Client: The target is a bacterial L-rhamnose mutarotase: MQRILSRTRLRAGREHEYDQTHATIPPELAERLRGAGVANWSIWRDGQDLVHLIEVEDYRAMRRSLADDPVNAAWQDVINPLLEADDDYSGNDDGVPLVWTLEGQA
My starting antibody Fv is: VH: QVQLVQSGAEVKKPGASVKVSCKASGYTFTDYSINWMRQAPGQGLEWMGWINPKSGATKYADKFQGRVTFTLDTSISTAYMELSRLRSDDTAVYYCARFDKRMGALDYWGQGTLVTVSS VL: DVVMTQSPLSLPVTLGQPASISCRSSQSLDFIEGVTFLHWYLQKPGQSPQLLIYKVSNRFSGVPDRFSGSGSGTDFTLKISRVEAEDVGVYYCMQTLYYPITFGQGTKLEIK

Backbone model:
């Protein structure tokens, strides 16, 4: 189980629209995320900045499996216009580097 | 012009394996997943799974998990489907098709490859 | 698995007359407003399937406007306003909202 921190950024003035749009996601998308090994996905918003905490079995594999998923593509067509840059489903990174955890301390 | 050209018909005995090729042309091969379907004689279509040429990621229908393997040779824009431990009820025409995620549909199909499994 | 049920299974039609094919899914194919993952294919005799309609009502490139699709939820219809000789073959509906991707059993259209 990996814990991944990722960041995306909203276009200016789209904060309220994002909060309303992403307050829930379609159940079928949620099932696709679970089927891709996602145990949980939380999103925080601080102004235009979005911080994602993703608990997933294999983050790179999850991103790659969803890259051509039509359900995910349809949702990204709703969300990506609100973002400064499209969310990256290439599977080519590990998110923001982890420096330290208390629970990792022996 | 988008085109998918498949390898020729095959006759196999039960227990053998078959490998069908699908050569793509007329588009950027790595931009679209390749899906595999089959159609038993006189019957409907059955989805087997897909492979993403950019990442190599695969998804297999549960029915075929453990018997089917999708592979690629991106240098020649070609996808492969290998089905092992063949049975007589694997006799079918096998198709590759390109998936367009914006349409959510299979837009261009290969011509099909007849695989006959007989003892 | 989502079961796709077509009717009729055999459809003899007089040349130049309209035709209508029904597809019913065992689960709703609506994802979000305006996005429904139901598609139609034609397999002409001796050929591979070809895409006609995607997402209920969008005609694929090169498909004549005599073909139209409608429906939502679990009930979908393909219509041909005036059947031509080149329209003979087996019509399939297909859904891509749920894995595994599934097809209807087919409707064979013939000129009588």
């Amino acid at each position: 189980m990996q814990r991944i921190l990722s960041r995306t950024r909203l276009r200016a003035g789209r904060e309220h629209e994002y909060d309303q749009t992403h307050a829930t996601i379609p159940p079928e998308l949620a099932e696709r995320l679970r089927g891709a090994g996602v145990a949980n996905w939380s999103i925080w918003r601080d102004g235009q900045d979005l911080v994602h905490l993703i608990e997933v079995e294999d983050y790179r594999a999850m991103r790659r499996s969803l890259a051509d998923d039509p359900v995910n593509a349809a949702w990204q067509d709703v969300i990506n216009p609100l973002l400064e840059a499209d969310d990256d489903y290439s599977g080519n990174d590990d998110g923001v580097p982890l420096v330290w955890t208390l629970e990792g301390q022996a | 012009q988008v085109q998918l050209v498949q390898s020729g018909a095959e006759v196999k005995k039960p227990g053998a394996s078959v490998k069908v090729s699908c050569k793509a042309s007329g588009y950027t091969f790595t931009d679209y997943s390749i899906n595999w379907m089959r159609q038993a004689p006189g019957q409907g279509l059955e989805w087997m799974g897909w492979i993403n040429p950019k990442s190599g990621a695969t998804k297999y229908a549960d029915k075929f998990q453990g018997r089917v393997t999708f592979t690629l040779d991106t240098s020649i824009s070609t996808a492969y489907m290998e089905l092992s431990r063949l049975r007589s009820d694997d006799t079918a025409v096998y198709y590759c098709a390109r998936f367009d995620k914006r349409m959510g549909a299979l837009d261009y199909w290969g011509q099909g490859t007849l695989v006959t499994v007989s003892s | 698995d989502v079961v796709m049920t077509q009717s009729p299974l055999s459809l003899p039609v007089t040349l130049g007359q309209p035709a209508s094919i029904s597809c019913r899914s065992s689960q709703s194919l609506d994802f979000i407003e305006g996005v429904t993952f139901l598609h139609w294919y034609l397999q002409k005799p001796g050929q591979s399937p070809q895409l006609l309609i995607y997402k209920v009502s969008n005609r694929f490139s090169g498909v004549p406007d005599r073909f139209s699709g409608s429906g939502s939820g679990t009930d979908f219809t393909l219509k041909i306003s005036r059947v031509e000789a080149e329209d003979v073959g087996v019509y399939y509906c297909m859904q891509t909202l749920y894995y595994p991707i599934t097809f209807g059993q087919g409707t064979k259209l013939e000129i009588k």
Where does it sit on the target?

Consultant: On a mostly helical surface, formed by the stretches from Pro26 to Arg32 and Ala61 to Val78. All structures and binding effects here are inferred by computation, not observed. Antibody residues carry a VH or VL label, unlabelled ones are the target's, and numbering is sequential along each chain.

Client: Does VH Gly104Val/VL Phe37Tyr leave binding unchanged?

Consultant: No, predicted binding drops sharply. VH Gly104 grazes Pro70, and VL Phe37 rests against Pro70 and Val71. The variant cannot be placed reliably, but added bulk or a hydroxyl may suit this nonpolar patch poorly.

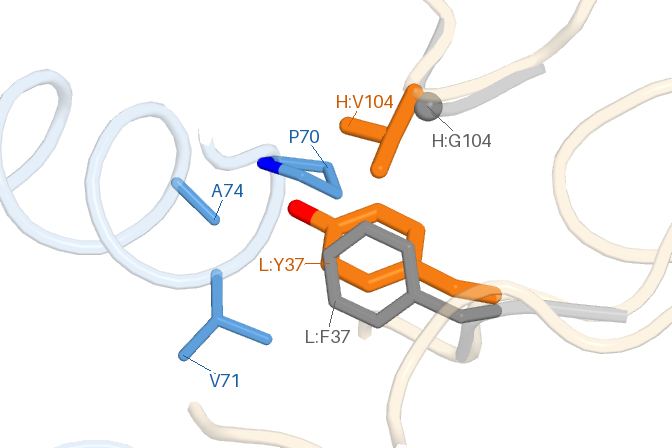
VH Gly104Val/VL Phe37Tyr overlaid on the earlier pose, with old side chains gray, new ones orange, and target Pro70, Val71 and Ala74 blue. Only one of the repeated predictions is pictured each time, with dashes for its possible hydrogen bonds; the discussion ignores those that don't recur across predictions.

Client: How would VH Asn52Leu/Ala57Leu change the interaction?

Consultant: It should strengthen it greatly. VH 52 trades a hydrogen bond to Asp68 for packing against Ser65 and Asp68. VH 57, which only brushed Arg64, now reaches Ala61 and Ser65. The leucines plausibly cover more of this helix. This becomes the best design so far, which is always the base for the next step.

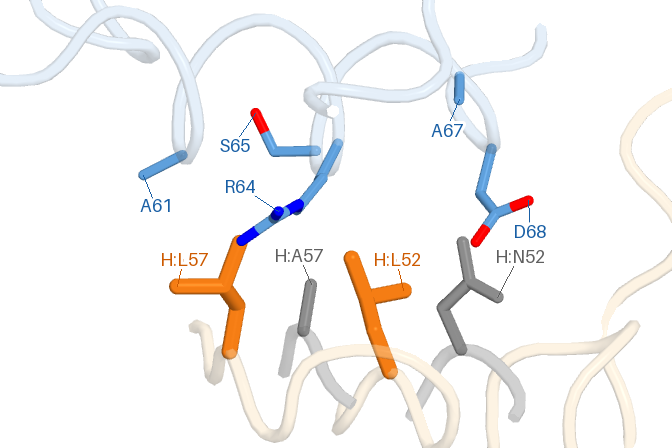
VH Asn52Leu/Ala57Leu beside target Ala61, Arg64, Ser65 and Asp68.

Client: Should I expect VL Leu97Trp/Tyr98Ala to leave binding intact, or change it?

Consultant: Expect a change, much for the worse. Both original residues lie against Glu28; VL Tyr98 also hydrogen-bonds to it, and the VL Leu97 backbone bonds to Arg32. No dependable pose emerges. Alanine cannot make tyrosine's bond, and tryptophan may crowd the loop.

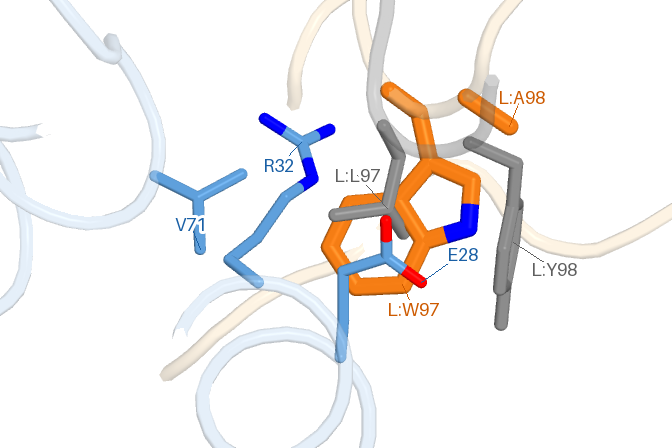
VL Leu97Trp/Tyr98Ala beside target Glu28, Arg32 and Val71.

Client: What would you expect VL Val35Ile/Phe37Met to do to binding, if anything?

Consultant: Probably weaken it severely. VL Val35 only skims Ala74, while VL Phe37 covers Pro70 and Val71. The variant's placement is uncertain, though flexible methionine may be a poor substitute for a flat ring against proline.

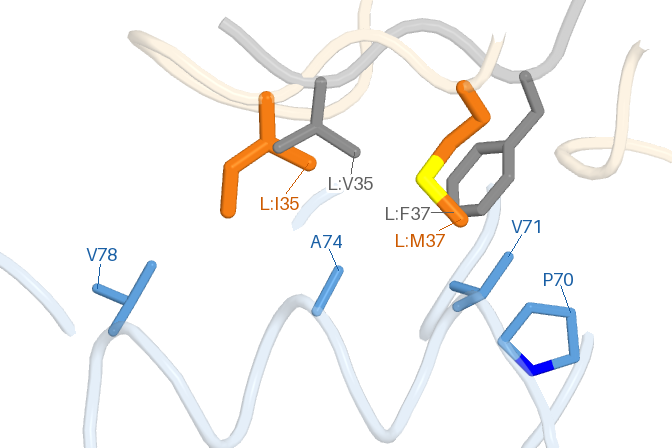
VL Val35Ile/Phe37Met beside target Pro70, Val71 and Ala74.

Client: Does VH Phe99Trp with VL Tyr98Lys/Tyr99Ser leave binding unchanged?

Consultant: No, computed binding falls steeply. The original rings meet Pro70, Glu28 and Arg32, respectively, and no convincing pose remains. Lysine could in principle pair with Glu28, but losing both tyrosines may cost too much packing.

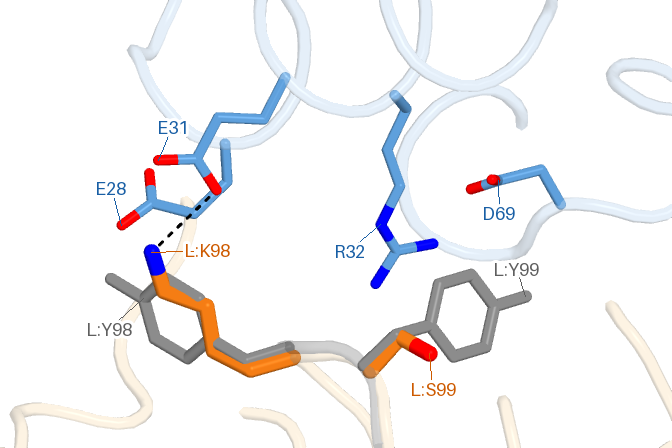
VL Tyr98Lys/Tyr99Ser beside target Glu28, Glu31, Arg32 and Asp69.

Client: How would VH Lys101Met/Arg102His change the interaction?

Consultant: It is predicted to weaken it greatly. VH 101 stays against Asp68 but loses its hydrogen bond to the Ala67 backbone. VH 102 gives up its salt bridge with Asp77 and finds no lasting partner. This acidic stretch seems to favor long, positive side chains.

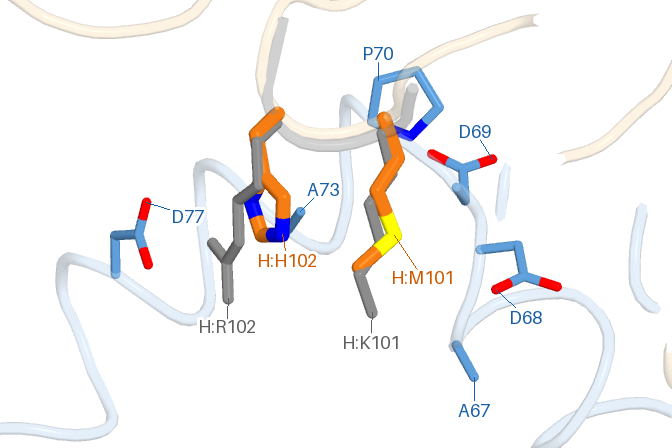
VH Lys101Met/Arg102His beside target Ala67, Asp68 and Asp77.

Client: Should VH Lys101Tyr/VL Tyr99Ile leave binding intact, or change it?

Consultant: Change it, with a large predicted loss. It removes the amine that bonds to the Ala67 backbone and the ring lying against Arg32. Either could matter, and there is no trustworthy pose to tell them apart.

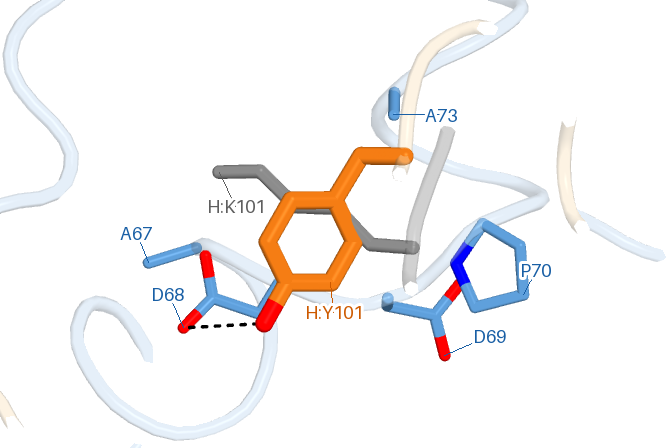
VH Lys101Tyr beside target Ala67, Asp68 and Ala73.

Client: What would you expect from VH Tyr32His/Phe99Leu?

Consultant: Stronger predicted binding, making this the best design so far. VH 32 has no persistent target contact before or after, and leucine at VH 99 meets Pro70 as phenylalanine did. VH Leu52 also slips off Asp68. These contacts don't explain the gain.

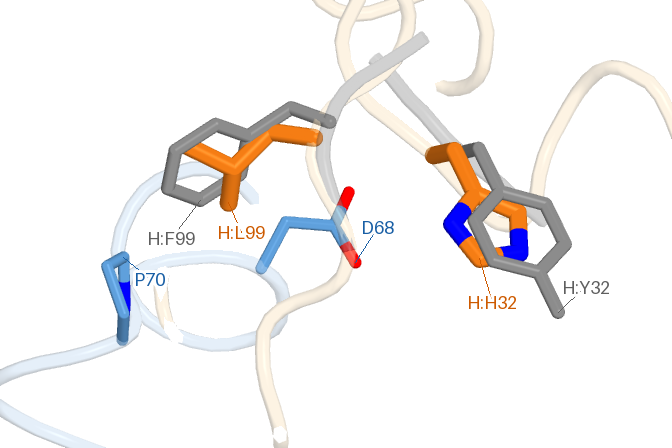
VH Tyr32His/Phe99Leu with target Asp68 and Pro70.

Client: Does VL Phe31Tyr/Phe37Thr leave binding unchanged?

Consultant: No, modelled binding goes down. VL Phe31 nestles among Pro26, Glu28, Leu29, Val71, Ala74 and Trp75. Tyrosine adds a hydrogen bond to the Val71 backbone but loses Leu29 and Trp75, while VL Thr37 lets go of Pro70 and Val71. New contacts from VL Ile32 and VL Val35 to Ala74 apparently cannot repay that nonpolar packing.

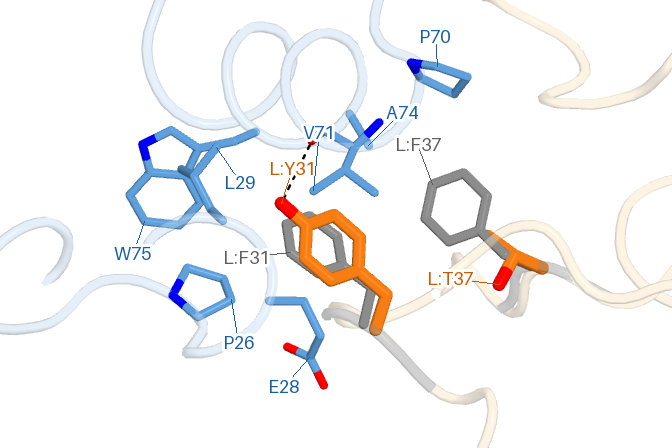
VL Phe31Tyr/Phe37Thr beside target Leu29, Pro70, Val71 and Trp75.

Client: How would VH Arg102Ile with VL Phe31Gly/Ile32Leu change the interaction?

Consultant: It should weaken it drastically, and the variant has no reliable placement. Isoleucine cannot form the Asp77 salt bridge, and glycine removes the ring nestled by Leu29 and Trp75. Those look costlier than reshaping VL Ile32, which also touches Trp75.

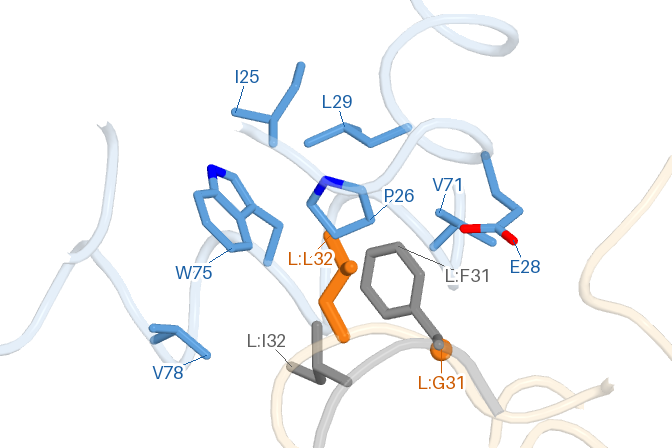
VL Phe31Gly/Ile32Leu overlaid on the earlier pose, beside target Pro26, Leu29 and Trp75.

Client: Should I expect VH Asp31Thr with VL Glu33Pro/Tyr98His to leave binding intact, or change it?

Consultant: Expect a change for the better, giving a new best design so far. VH 31 still only grazes Asp68, and VL 33 still lacks a stable contact. VL His98 stays against Glu28 without tyrosine's hydrogen bond, and VL Ile32 gains Pro26. Shedding negative charges near an acidic site may help, as may proline stiffening its loop, but no substitution can be credited alone.

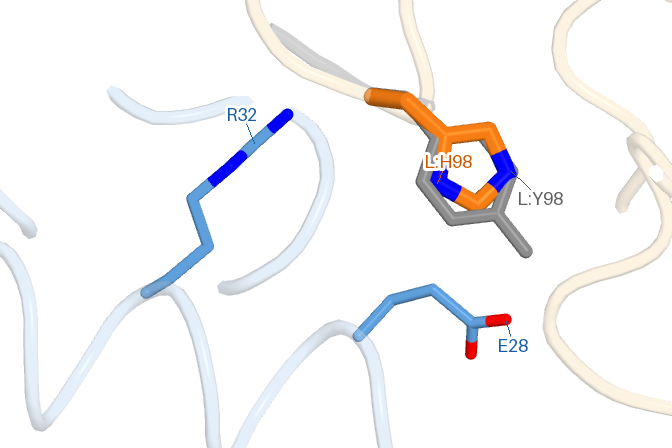
VL Tyr98His beside target Glu28 and Arg32.

Client: What would VH Leu52Pro/Ser55Met with VL Phe37Gly do to binding, if anything?

Consultant: The prediction is that it weakens. VH 52 keeps Ser65, but VH 55 loosens from Arg64, and VL Gly37 abandons Pro70 and Val71. Neighboring VH residues gain contacts, while VL Phe31 loses Trp75 and VL Ile32 loses Pro26. Thinner nonpolar packing may be the cause.

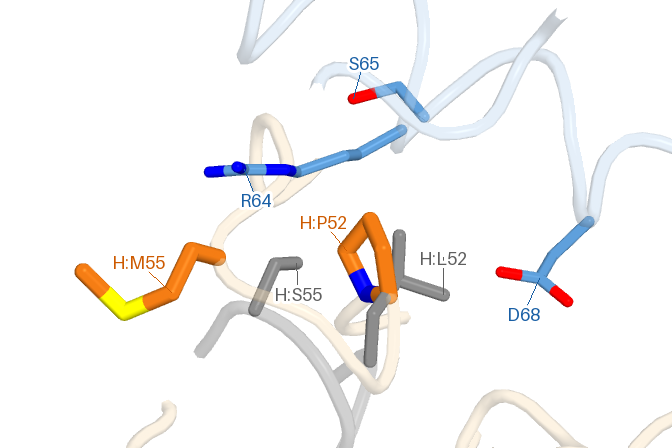
VH Leu52Pro/Ser55Met beside target Arg64, Ser65 and Asp68.

Client: Does VH Leu57Tyr/Lys101Trp leave binding unchanged?

Consultant: No, predicted binding is far lower. VH Tyr57 keeps Ser65 but leaves Ala61 and Arg64 for Ala36 and a hydrogen bond to the Gly35 backbone. VH Trp101 retains Asp68 and Ala73, yet lacks lysine's charge and its bond to Ala67, which may matter more.

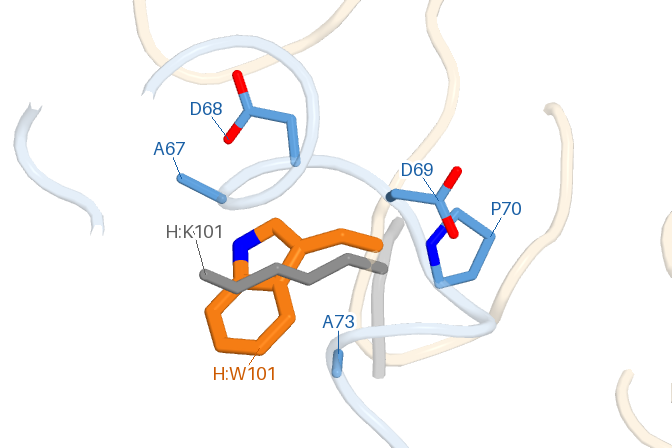
VH Lys101Trp beside target Ala67, Asp68 and Ala73.

Client: How would VH Leu52Arg/Lys101Phe change the interaction?

Consultant: I'd expect it to weaken. Where leucine simply leaned on Ser65, VH Arg52 hydrogen-bonds to it and forms a salt bridge with Asp69. VH Phe101 adds Pro70 but forfeits the Ala67 bond, and VH Leu57 loses Ala61. The new contacts seemingly fail to replace the lysine.

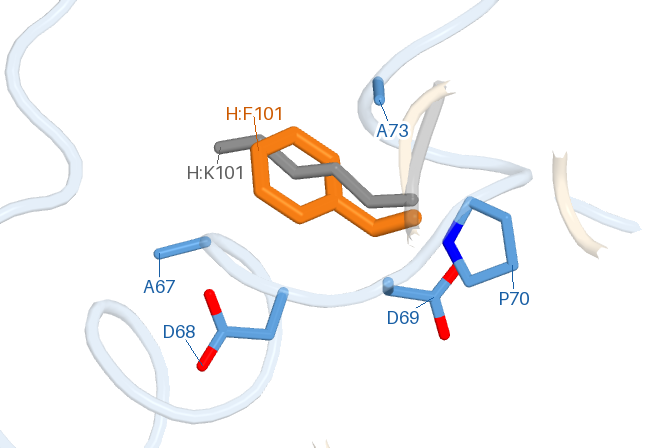
VH Lys101Phe beside target Ala67, Asp68, Pro70 and Ala73.

Client: Should VH Leu52Tyr/VL Leu97Glu leave binding intact, or change it?

Consultant: The computed change is much for the worse. VH Tyr52 touches Asp68 as well as Ser65. VL Glu97 keeps the backbone bond to Arg32 but puts an acid against Glu28, where repulsion is plausible. Although VH Lys101 gains a salt bridge with Asp68, VH Leu57 loses Ser65 and VL Phe31 loses Trp75.

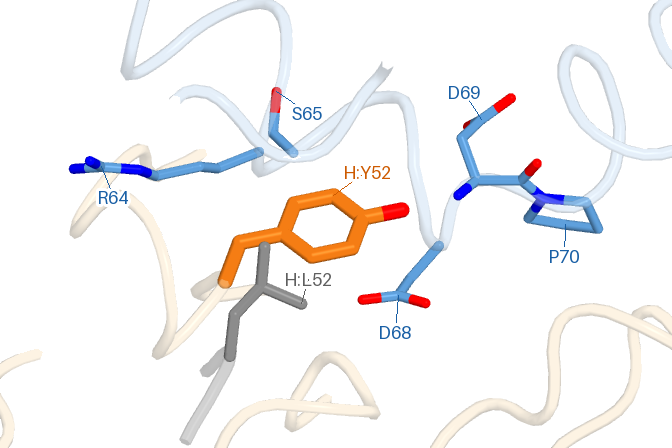
VH Leu52Tyr beside target Arg64, Ser65 and Asp68.

Client: What would you expect VH Leu52Asn/Leu57Ala to do, if anything?

Consultant: Probably nothing: predicted binding is about the same, so the leucines stay. The restored residues only brush the helix around Ser65, but VH Lys54 now meets Arg64 and forms a salt bridge with Asp68, perhaps compensating. The leucines' earlier advantage appears to depend on the rest of the sequence.

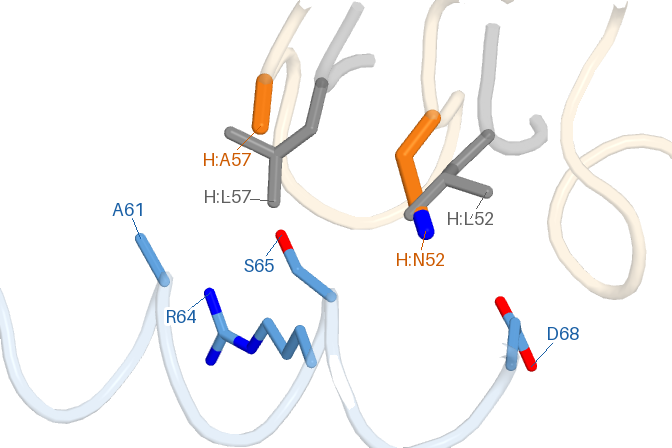
VH Leu52Asn/Leu57Ala beside target Ala61, Arg64, Ser65 and Asp68.

Client: Which design is best overall?

Consultant: The one carrying VH Asp31Thr/Tyr32His/Asn52Leu/Ala57Leu/Phe99Leu and VL Glu33Pro/Tyr98His. It is predicted to bind far better than the start, with a confidently modelled interface: VH: QVQLVQSGAEVKKPGASVKVSCKASGYTFTTHSINWMRQAPGQGLEWMGWILPKSGLTKYADKFQGRVTFTLDTSISTAYMELSRLRSDDTAVYYCARLDKRMGALDYWGQGTLVTVSS VL: DVVMTQSPLSLPVTLGQPASISCRSSQSLDFIPGVTFLHWYLQKPGQSPQLLIYKVSNRFSGVPDRFSGSGSGTDFTLKISRVEAEDVGVYYCMQTLHYPITFGQGTKLEIK

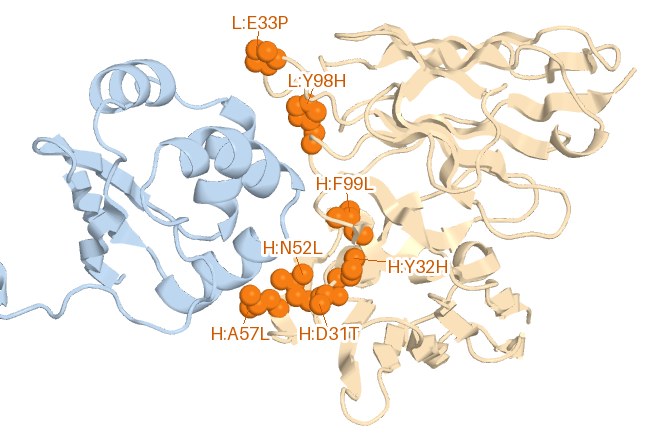
The whole final complex, with the target pale blue, the binder pale orange and substituted side chains as orange spheres.

Client: So what does this target want from a binder?

Consultant: The predictions favor phenylalanine at VL 31, by Leu29 and Trp75, and at VL 37, over Pro70 and Val71, with leucine sufficient at VH 99. Along the acidic stretch they favor positive residues: VH Lys101 for the Ala67 backbone and VH Arg102 for Asp77. Around Glu28 and Arg32 they favor leucine at VL 97 and rings at VL 98 and VL 99. Leucines at VH 52 and VH 57 suit the Ser65 helix but seem dispensable in the final design.

They argue against making VH 101 hydrophobic, replacing either VL phenylalanine, or placing an acid beside Glu28. Since every step combines substitutions, each single-position preference remains an inference.